# A nanobody against DNA recombination-mediator protein A

This site on DNA recombination-mediator protein A poses a problem of mixed chemistry. A helix displays acidic side chains beside tryptophan and methionine, while nearby loops expose charges and bare backbone. A binder must cover the greasy parts without stranding polar groups away from water. The structures and binding effects described here are computed predictions, not measurements.

Target sequence: MSLFYTGVGSRETPGYILEIMVKLGYYLAAAGVTLRTGGAPGADQAFEEGWWKHQMWNGDGTSKGRIYIPWNGFYDRLSHGDAFGAVVSLPNIPYDLGVRAQQIAQQFHPAWEHLSPGAKKLHTRNVFQVLGDDLETPSEFLICFAIPNKDGSVQGGTNTAVKLAKAHGVRVTNLHNEESRGWATEWIKRMEDRYGTIPE

Starting nanobody: QVQLVETGGGLVQAGGSLRLSCATSGFDFSKSAGGWYRQAPGKERELVASIGNGRSIKYADSVKGRFTISRDNAKNTISLEMNSLKPDDTAVYYCNIQTYSGGYTTNWGQGTQVTVSS

Structure prediction before any mutation:
């Protein structure tokens, strides 16, 4: 059985946190943990970049990544159109699972009826990032960057994934928190010692 | 001025062979992953085979055992050896190169026609 994590966050994630995310993506792949992310600019692509570099230099023909996109062409990603077979496009997901994912997303978004059709697809896609292809295999943990609210929710579109993760007992680590960044950077140092530095 | 130039397409009888080549320039090939894709009339473009710089090779189920992808970092080329060709392999074949340097980028060749007659 594979171990999965969810790597997500704000499109406005600060650069120094993006650097941490790239390293996490690389070293989690080296440690055999499969990335689930969404291809969006910022945090998603930072985790993806780290994962991609690991697969490109050290891959063994088995993908350690799942990149869930709301439609083919999302930031140039195509299902069956990437080098490592990681891209999963919402139109190519079985209809019943797509409907179930949309119903789940609707439960966690307070203003669902105000969302554009594209935004609805983005929130629907976020469900797979947490629950996997079958919607029944929650990630072991979720790492994100998002500005937190006092009630435990986060700002922006990342909130659907965070709320869903918490509802399923998935531990959430938000790199907005300085202590969490410290813990991440210490873990990265240990992985650099074990696996070497990321190839340039 | 990234350039991808496909060669090796043509007309071949069923059971025959072709070798496609993609010559690349204008970027650091050693830091790229690439592949061959095809598009038959009225169908979506689909992956045929992909290759990273390690053992990261992936084939479509429909071509496994018949096609072989390879790369040559000294010549900056990606090649596809196609054996036991079938009429269903008829398509335009595209070379694709992907990099993650300052963001994700993808580049496509112009395509080369492969036609397999029965």
């Amino acid at each position: 059985m594979s171990l999965f994590y969810t790597g997500v966050g704000s499109r406005e994630t600060p650069g120094y946190i993006l650097e941490i995310m790239v390293k996490l993506g690389y070293y989690l792949a080296a440690a055999g943990v499969t990335l689930r992310t969404g291809g969006a600019p910022g945090a998603d692509q930072a985790f993806e970049e780290g994962w991609w570099k690991h697969q490109m230099w050290n891959g063994d023909g088995t993908s350690k990544g799942r990149i869930y996109i709301p439609w083919n062409g999302f930031y140039d990603r195509l299902s069956h159109g990437d080098a490592f077979g990681a891209v999963v496009s919402l139109p190519n997901i079985p209809y019943d699972l797509g409907v179930r994912a949309q119903q789940i997303a609707q439960q966690f978004h307070p203003a669902w009826e105000h969302l554009s059709p594209g935004a609805k697809k983005l929130h629907t896609r976020n469900v797979f990032q947490v629950l996997g292809d079958d919607l029944e295999t929650p990630s072991e943990f979720l790492i994100c960057f998002a500005i937190p609210n006092k009630d435990g929710s986060v700002q922006g579109g990342t909130n659907t994934a965070v709320k869903l993760a918490k509802a399923h007992g998935v531990r959430v680590t938000n790199l907005h928190n300085e202590e969490s960044r410290g813990w991440a950077t210490e873990w990265i140092k240990r992985m650099e010692d074990r696996y070497g530095t990321i190839p340039e | 001025q990234v350039q991808l130039v496909e060669t090796g397409g043509g007309l071949v009888q069923a059971g025959g062979s072709l070798r496609l080549s993609c010559a690349t320039s204008g970027f650091d090939f050693s830091k790229s992953a690439g592949g061959w894709y095809r598009q038959a009339p009225g169908k979506e473009r689909e992956l045929v085979a992909s290759i990273g710089n390690g053992r990261s090779i992936k084939y479509a189920d429909s071509v496994k055992g018949r096609f072989t992808i390879s790369r040559d970092n000294a010549k900056n080329t990606i090649s596809l050896e196609m054996n036991s060709l079938k009429p269903d392999d008829t398509a335009v074949y595209y070379c694709n190169i992907q990099t993650y340097s300052g963001g994700y980028t993808t580049n496509w060749g112009q395509g080369t026609q492969v036609t397999v007659s029965s």

Numbering runs sequentially along each chain, without an antibody numbering scheme. Each design makes one edit to the reference, meaning the best binder so far, initially the starting nanobody.

## CDR3 and CDR2 around the target helix

The first design is Q98E, in CDR3. The glutamine hydrogen-bonds to the backbone of target G81 and A83 and rests against D82 and A83. The variant is predicted to bind more tightly, and it becomes the reference. The glutamate gives up the G81 bond, keeps the other contacts, and now both touches and hydrogen-bonds to target W52. A carboxylate is a good acceptor for the indole NH of tryptophan, which may outweigh the cost of placing a negative charge near D82.

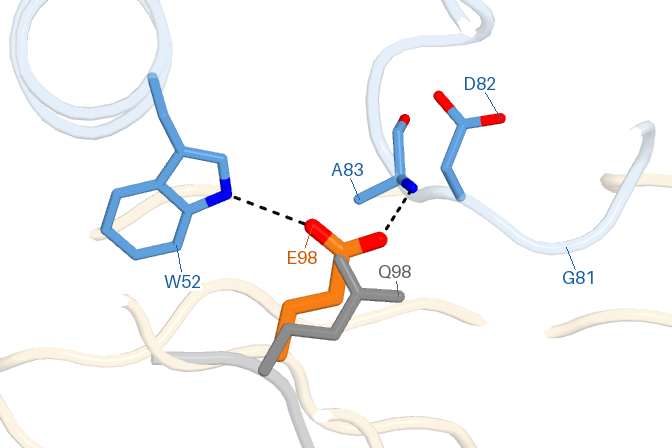
Q98E with target W52, G81, D82 and A83, showing the old side chain in gray, the new one in orange and target residues in blue. Only one of the repeated predictions is pictured each time, with dashes for its possible hydrogen bonds; the text counts only contacts that most of the models share.

G52H puts a ring into CDR2, where the glycine only grazes target M56. What this does, in the model, is reduce binding. The histidine lies against M56 and bonds to the backbone of target Q55, M56 and G59, but binder N53 and G54 lose their backbone bonds to M56. The added bulk probably displaces a loop that already fits.

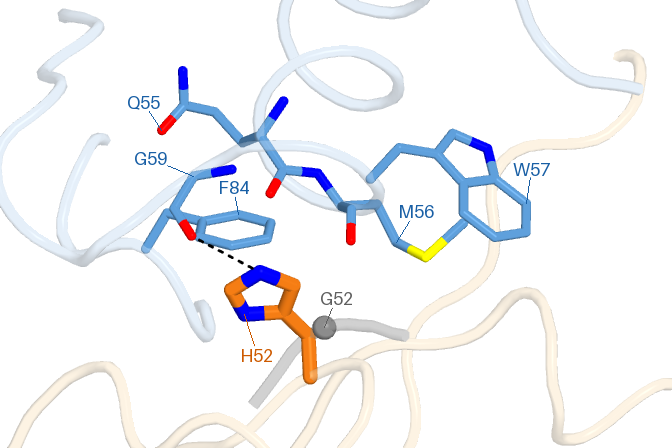
G52H with target Q55, M56, W57, G59 and F84.

Y100E changes a CDR3 tyrosine that lies across target E48, E49 and W52 and hydrogen-bonds to R77 and the backbone of Q45. The predicted effect is strongly unfavorable. No reliable binding pose emerges, so there are no new contacts to inspect. Presumably it is costly to remove a broad ring and put a negative charge beside two glutamates.

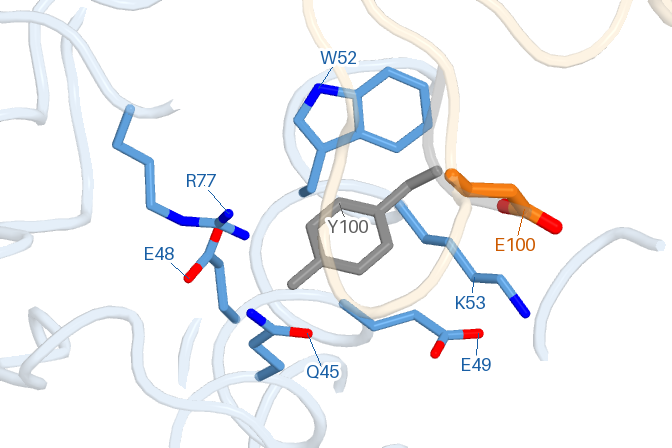
Y100E with target Q45, E48, E49, W52, K53 and R77.

Y100L replaces the same tyrosine, on the same helix face, with an uncharged, greasy side chain. Here the prediction is much worse binding. Again the binder has no dependable placement, which suggests that hydrophobicity alone cannot replace the tyrosine.

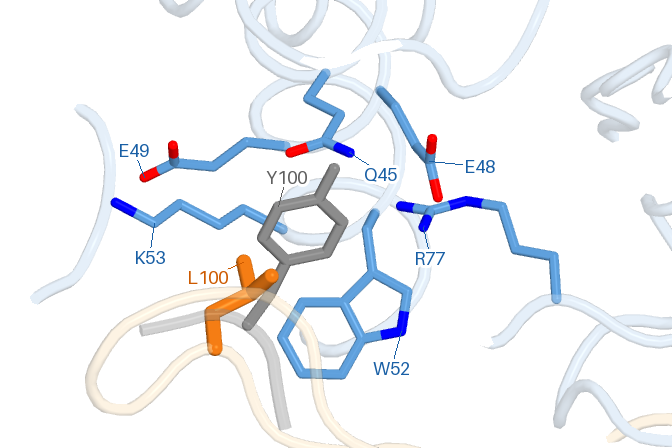
Y100L with target Q45, E48, E49, W52, K53 and R77.

## The target loops and the binder residues facing them

Y104G removes another CDR3 tyrosine, which rests on target D76 and R77. Modelling suggests far poorer binding, and the pose becomes uncertain. An aromatic ring is a good partner for the flat, charged end of arginine. Glycine offers no such surface and may also loosen CDR3.

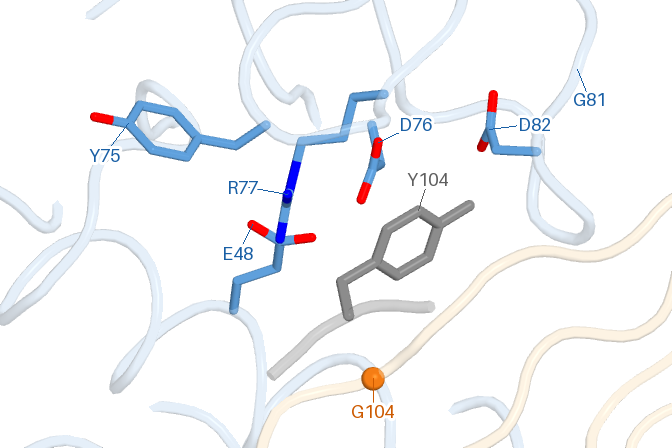
Y104G, laid onto the earlier design's pose, with target E48, Y75, D76, R77, G81 and D82.

S50K lengthens a CDR2 serine that touches target A83 and hydrogen-bonds to its backbone. This is likely a large setback. The lysine reaches target F84 but loses A83, and binder Y37, in the framework, loses its contacts with target G81, D82 and A83. There appears to be room for a small hydroxyl here, while a long, charged chain disturbs the fit along the loop.

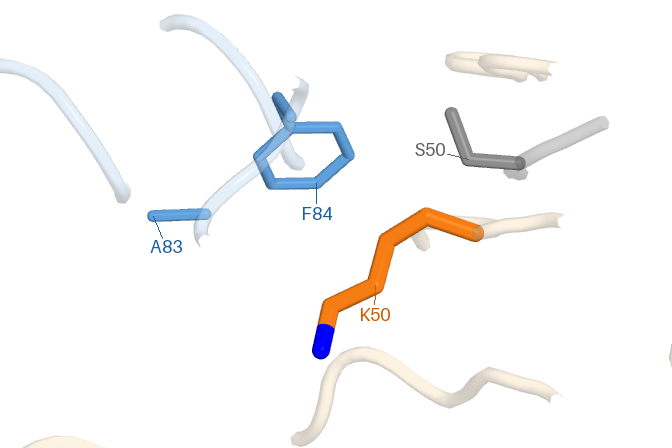
S50K with target A83 and F84.

I57A trims a CDR2 isoleucine that just brushes target D60 and G61. The variant is predicted to bind about as tightly as the reference, which stays in place. The alanine still grazes G61, and neighboring binder S56 trades several contacts for one with target D60. The isoleucine seems to contribute little.

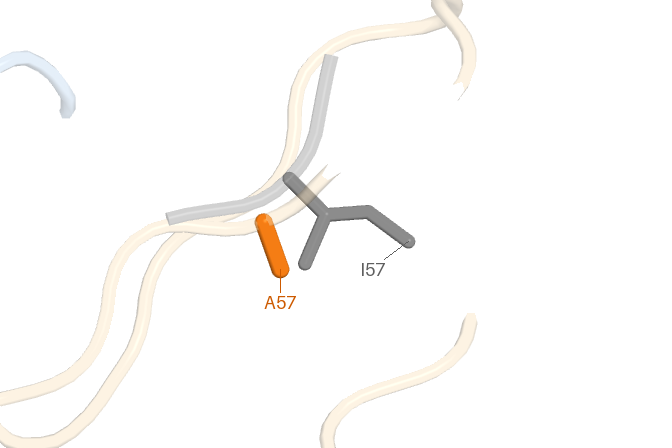
I57A, with no target residue close enough to be drawn.

S56N alters that neighboring serine, which touches target G59 and bonds to the backbone of Q55, M56 and G59. Its computed effect is to weaken binding. The asparagine still touches G59 but keeps only the Q55 bond. The compact hydroxyl probably fits this cluster of backbone groups better than a longer amide does.

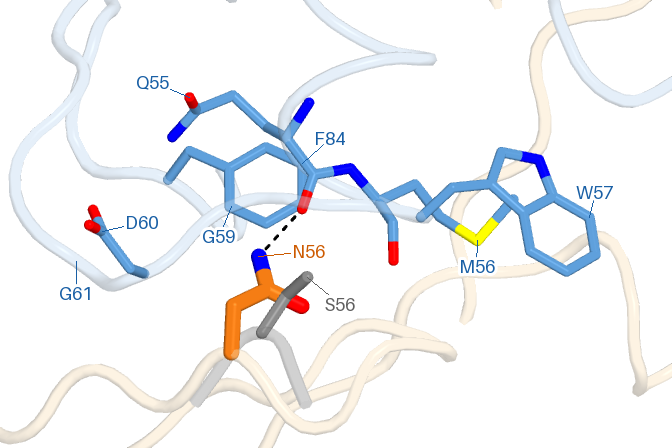
S56N with target Q55, M56, W57, G59, D60, G61 and F84.

T106G removes a CDR3 threonine that makes only slight contact with target D76. The predicted effect is very unfavorable. The glycine has no steady partner, binder Y100 loses its bond to target Q45, and binder Y104 comes off target D76. The threonine's own contact hardly explains so large an effect, but its branched side chain may help hold CDR3 in shape.

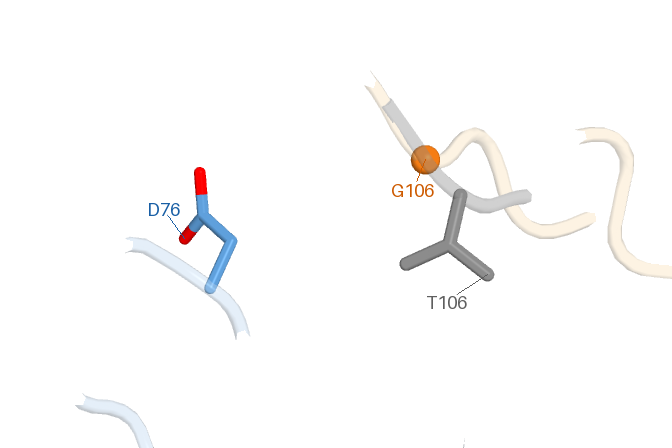
T106G with target D76.

## The helix face from Q45 to W57

Y100T puts a short, hydroxyl-bearing side chain in place of the tyrosine that covers target E48, E49 and W52. The model has this variant binding much worse, with no trustworthy pose. Threonine probably can neither cover that surface nor reach the tyrosine's hydrogen-bond partners.

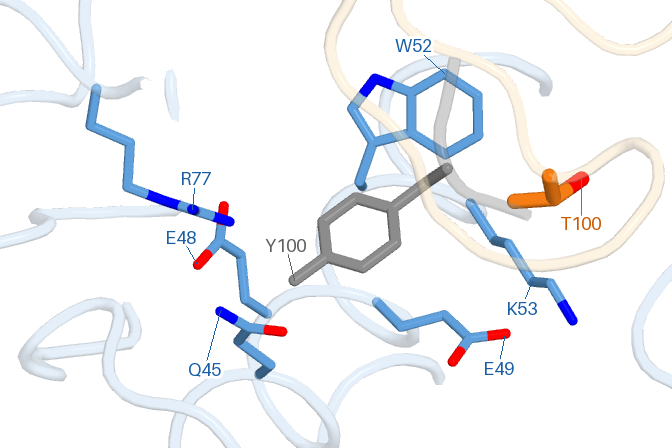
Y100T with target Q45, E48, E49, W52, K53 and R77.

S32M enlarges a CDR1 serine that lightly touches target W52 and M56. The calculation suggests poorer binding. The methionine makes no closer contact with either, while binder E98 loses its contact with target D82 and its bond to A83. The extra bulk may shift its neighbors without gaining any packing in return.

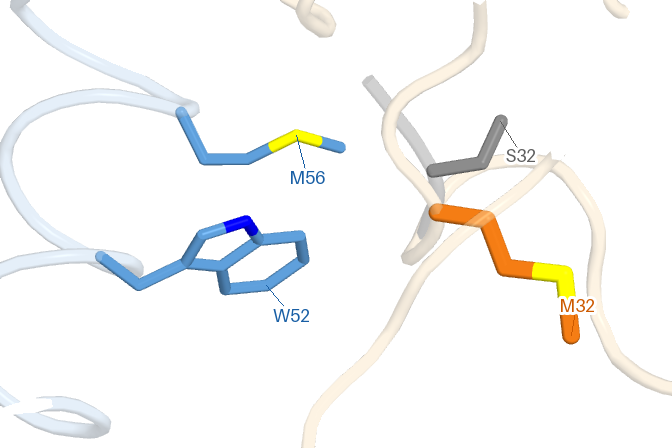
S32M with target W52 and M56.

Y104Q swaps the tyrosine lying on target D76 and R77 for a polar amide. This is likely a major setback, and no convincing pose is found. Unlike glycine, glutamine should not make the backbone unusually flexible, so the missing ring is the simpler explanation for both results.

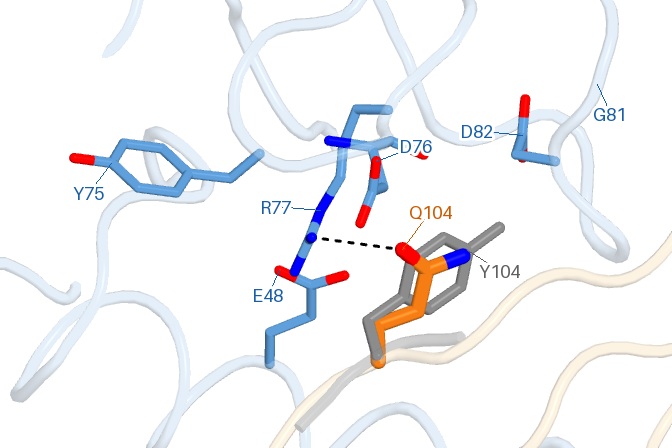
Y104Q with target E48, Y75, D76, R77, G81 and D82.

N53Y changes a CDR2 asparagine that rests on target W57 and shares a backbone-to-backbone hydrogen bond with target M56. The variant is predicted to bind far less tightly. The tyrosine does contact target W52, M56 and W57, but the backbone bond disappears, and binder S56 loses its own bond to M56 and its packing against G59. As with G52H, a ring seems to buy contact at the expense of CDR2's backbone fit.

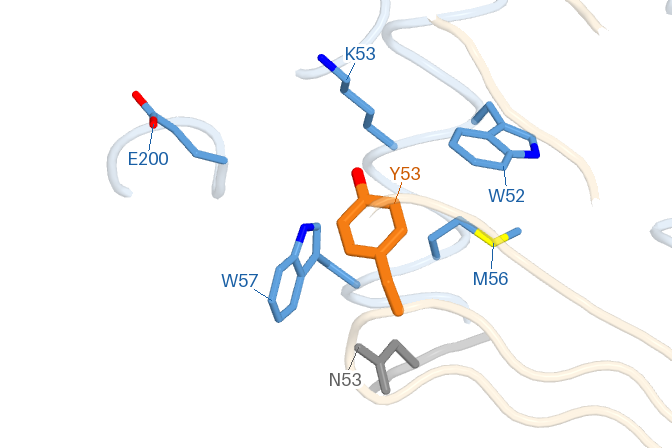
N53Y with target W52, K53, M56, W57 and E200.

Y100I tries a branched hydrocarbon in place of the tyrosine spanning target E48, E49 and W52. In the model it reduces binding sharply and leaves the pose unresolved. Like leucine, isoleucine probably lacks the reach and flat shape that this surface calls for.

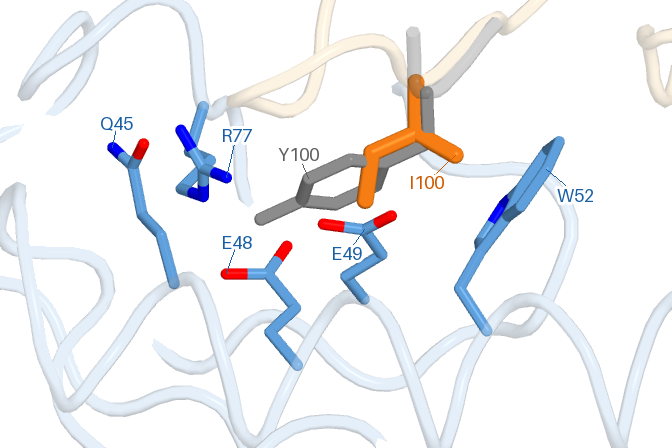
Y100I with target Q45, E48, E49, W52 and R77.

Y100F removes only the hydroxyl from this tyrosine, which hydrogen-bonds to target R77 and the Q45 backbone. The predicted effect is favorable, and this design, which also carries Q98E, becomes the reference. The phenylalanine packs against target Q45, E48, E49 and W52 without either bond, and binder Y37 shifts to touch target L78 and bond to the G81 backbone.

Of the replacements tried at this position, only the aromatic one holds a pose, so the ring appears to be what matters. The hydroxyl's bonds may not have repaid the cost of taking it out of water.

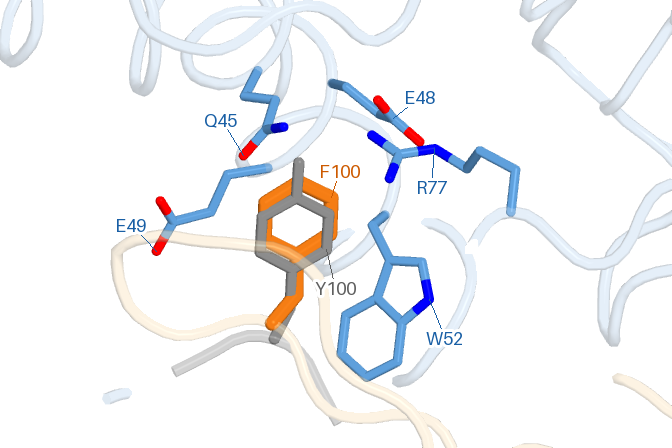
Y100F with target Q45, E48, E49, W52 and R77.

## The charged loop and the rim of CDR2

Y104R puts a positive charge where the tyrosine meets target D76 and R77. The prediction is that it binds worse. The arginine forms a salt bridge with target D82 and a hydrogen bond to the Y75 backbone, but it no longer packs on D76 and sits against the like-charged R77. Its flat tip and new bonds may explain why it fares better than glycine or glutamine, while repulsion may keep it behind tyrosine.

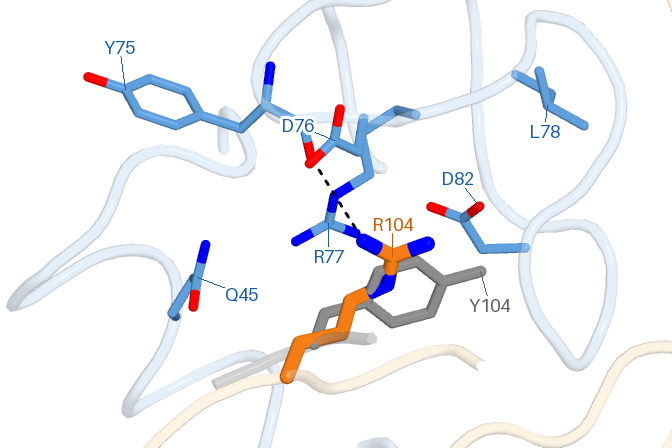
Y104R with target Q45, Y75, D76, R77, L78 and D82.

G54S adds a small side chain to a CDR2 glycine whose backbone bonds to that of target M56. Modelling suggests essentially unchanged binding, and the reference stays. The serine has no steady target contact, while binder Y37 gains bonds to the backbone of target D82 and A83 and loses one to G81. These changes may offset each other, or this particular M56 bond may matter little.

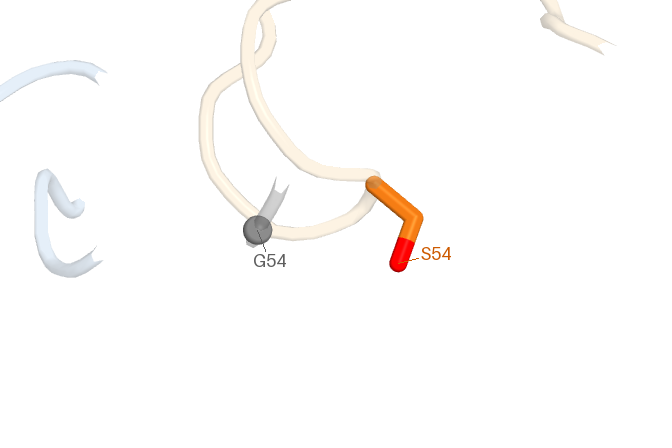
G54S, with the old binder laid onto the new pose and no target residue close enough to be drawn.

K58N shortens a CDR2 lysine that only skims target A83 and G85. This is likely a wash, and it is not carried forward. The asparagine gains a hydrogen bond to the A83 backbone, but a bond at the rim may be worth little more than the bonds to water it replaces.

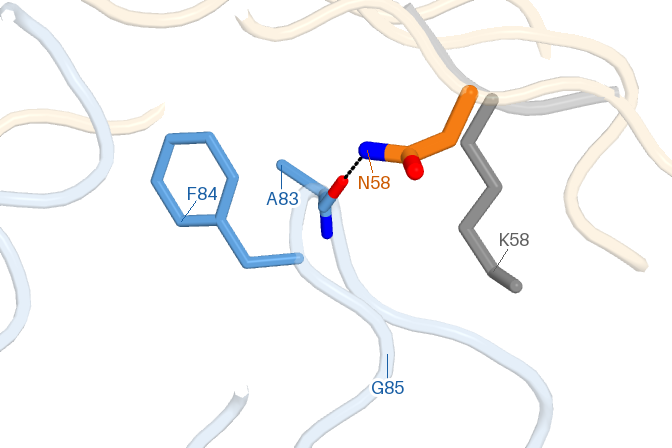
K58N with target A83, F84 and G85.

## What this target wants from a binder

The best design overall combines Q98E and Y100F. It has a confidently modelled interface and is predicted to bind far better than the starting nanobody.

Final nanobody: QVQLVETGGGLVQAGGSLRLSCATSGFDFSKSAGGWYRQAPGKERELVASIGNGRSIKYADSVKGRFTISRDNAKNTISLEMNSLKPDDTAVYYCNIETFSGGYTTNWGQGTQVTVSS

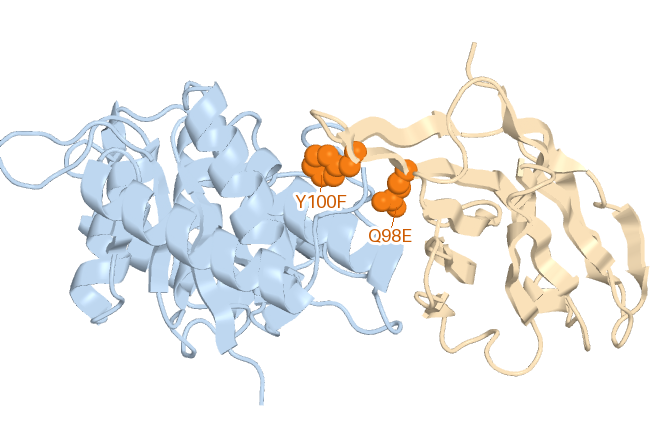
The whole final complex, with the target in pale blue, the binder in pale orange and the side chains that differ from the start as orange spheres.

The predictions favor two aromatic anchors in CDR3. Binder position 100 does best with phenylalanine across target Q45, E48, E49 and W52, and position 104 with tyrosine against target D76 and R77. Every nonaromatic replacement tried at either position is computed to weaken binding. Threonine is strongly preferred to glycine at binder position 106, perhaps because it supports the loop.

Glutamate is favored over glutamine at binder position 98. In the final model it bonds to the target A83 backbone and lies near the like-charged D82, but its earlier bond to W52 is absent, so the reason for its advantage remains uncertain.

In CDR2, the predictions favor compact residues that fit closely against the target backbone: binder S50, G52, N53 and S56. Binder positions 54, 57 and 58 tolerate the modest changes tried. The edits to avoid are those that remove either CDR3 ring, put glycine at binder position 106, or add bulk at binder positions 32, 50, 52, 53 or 56, even when the larger side chain makes new contacts.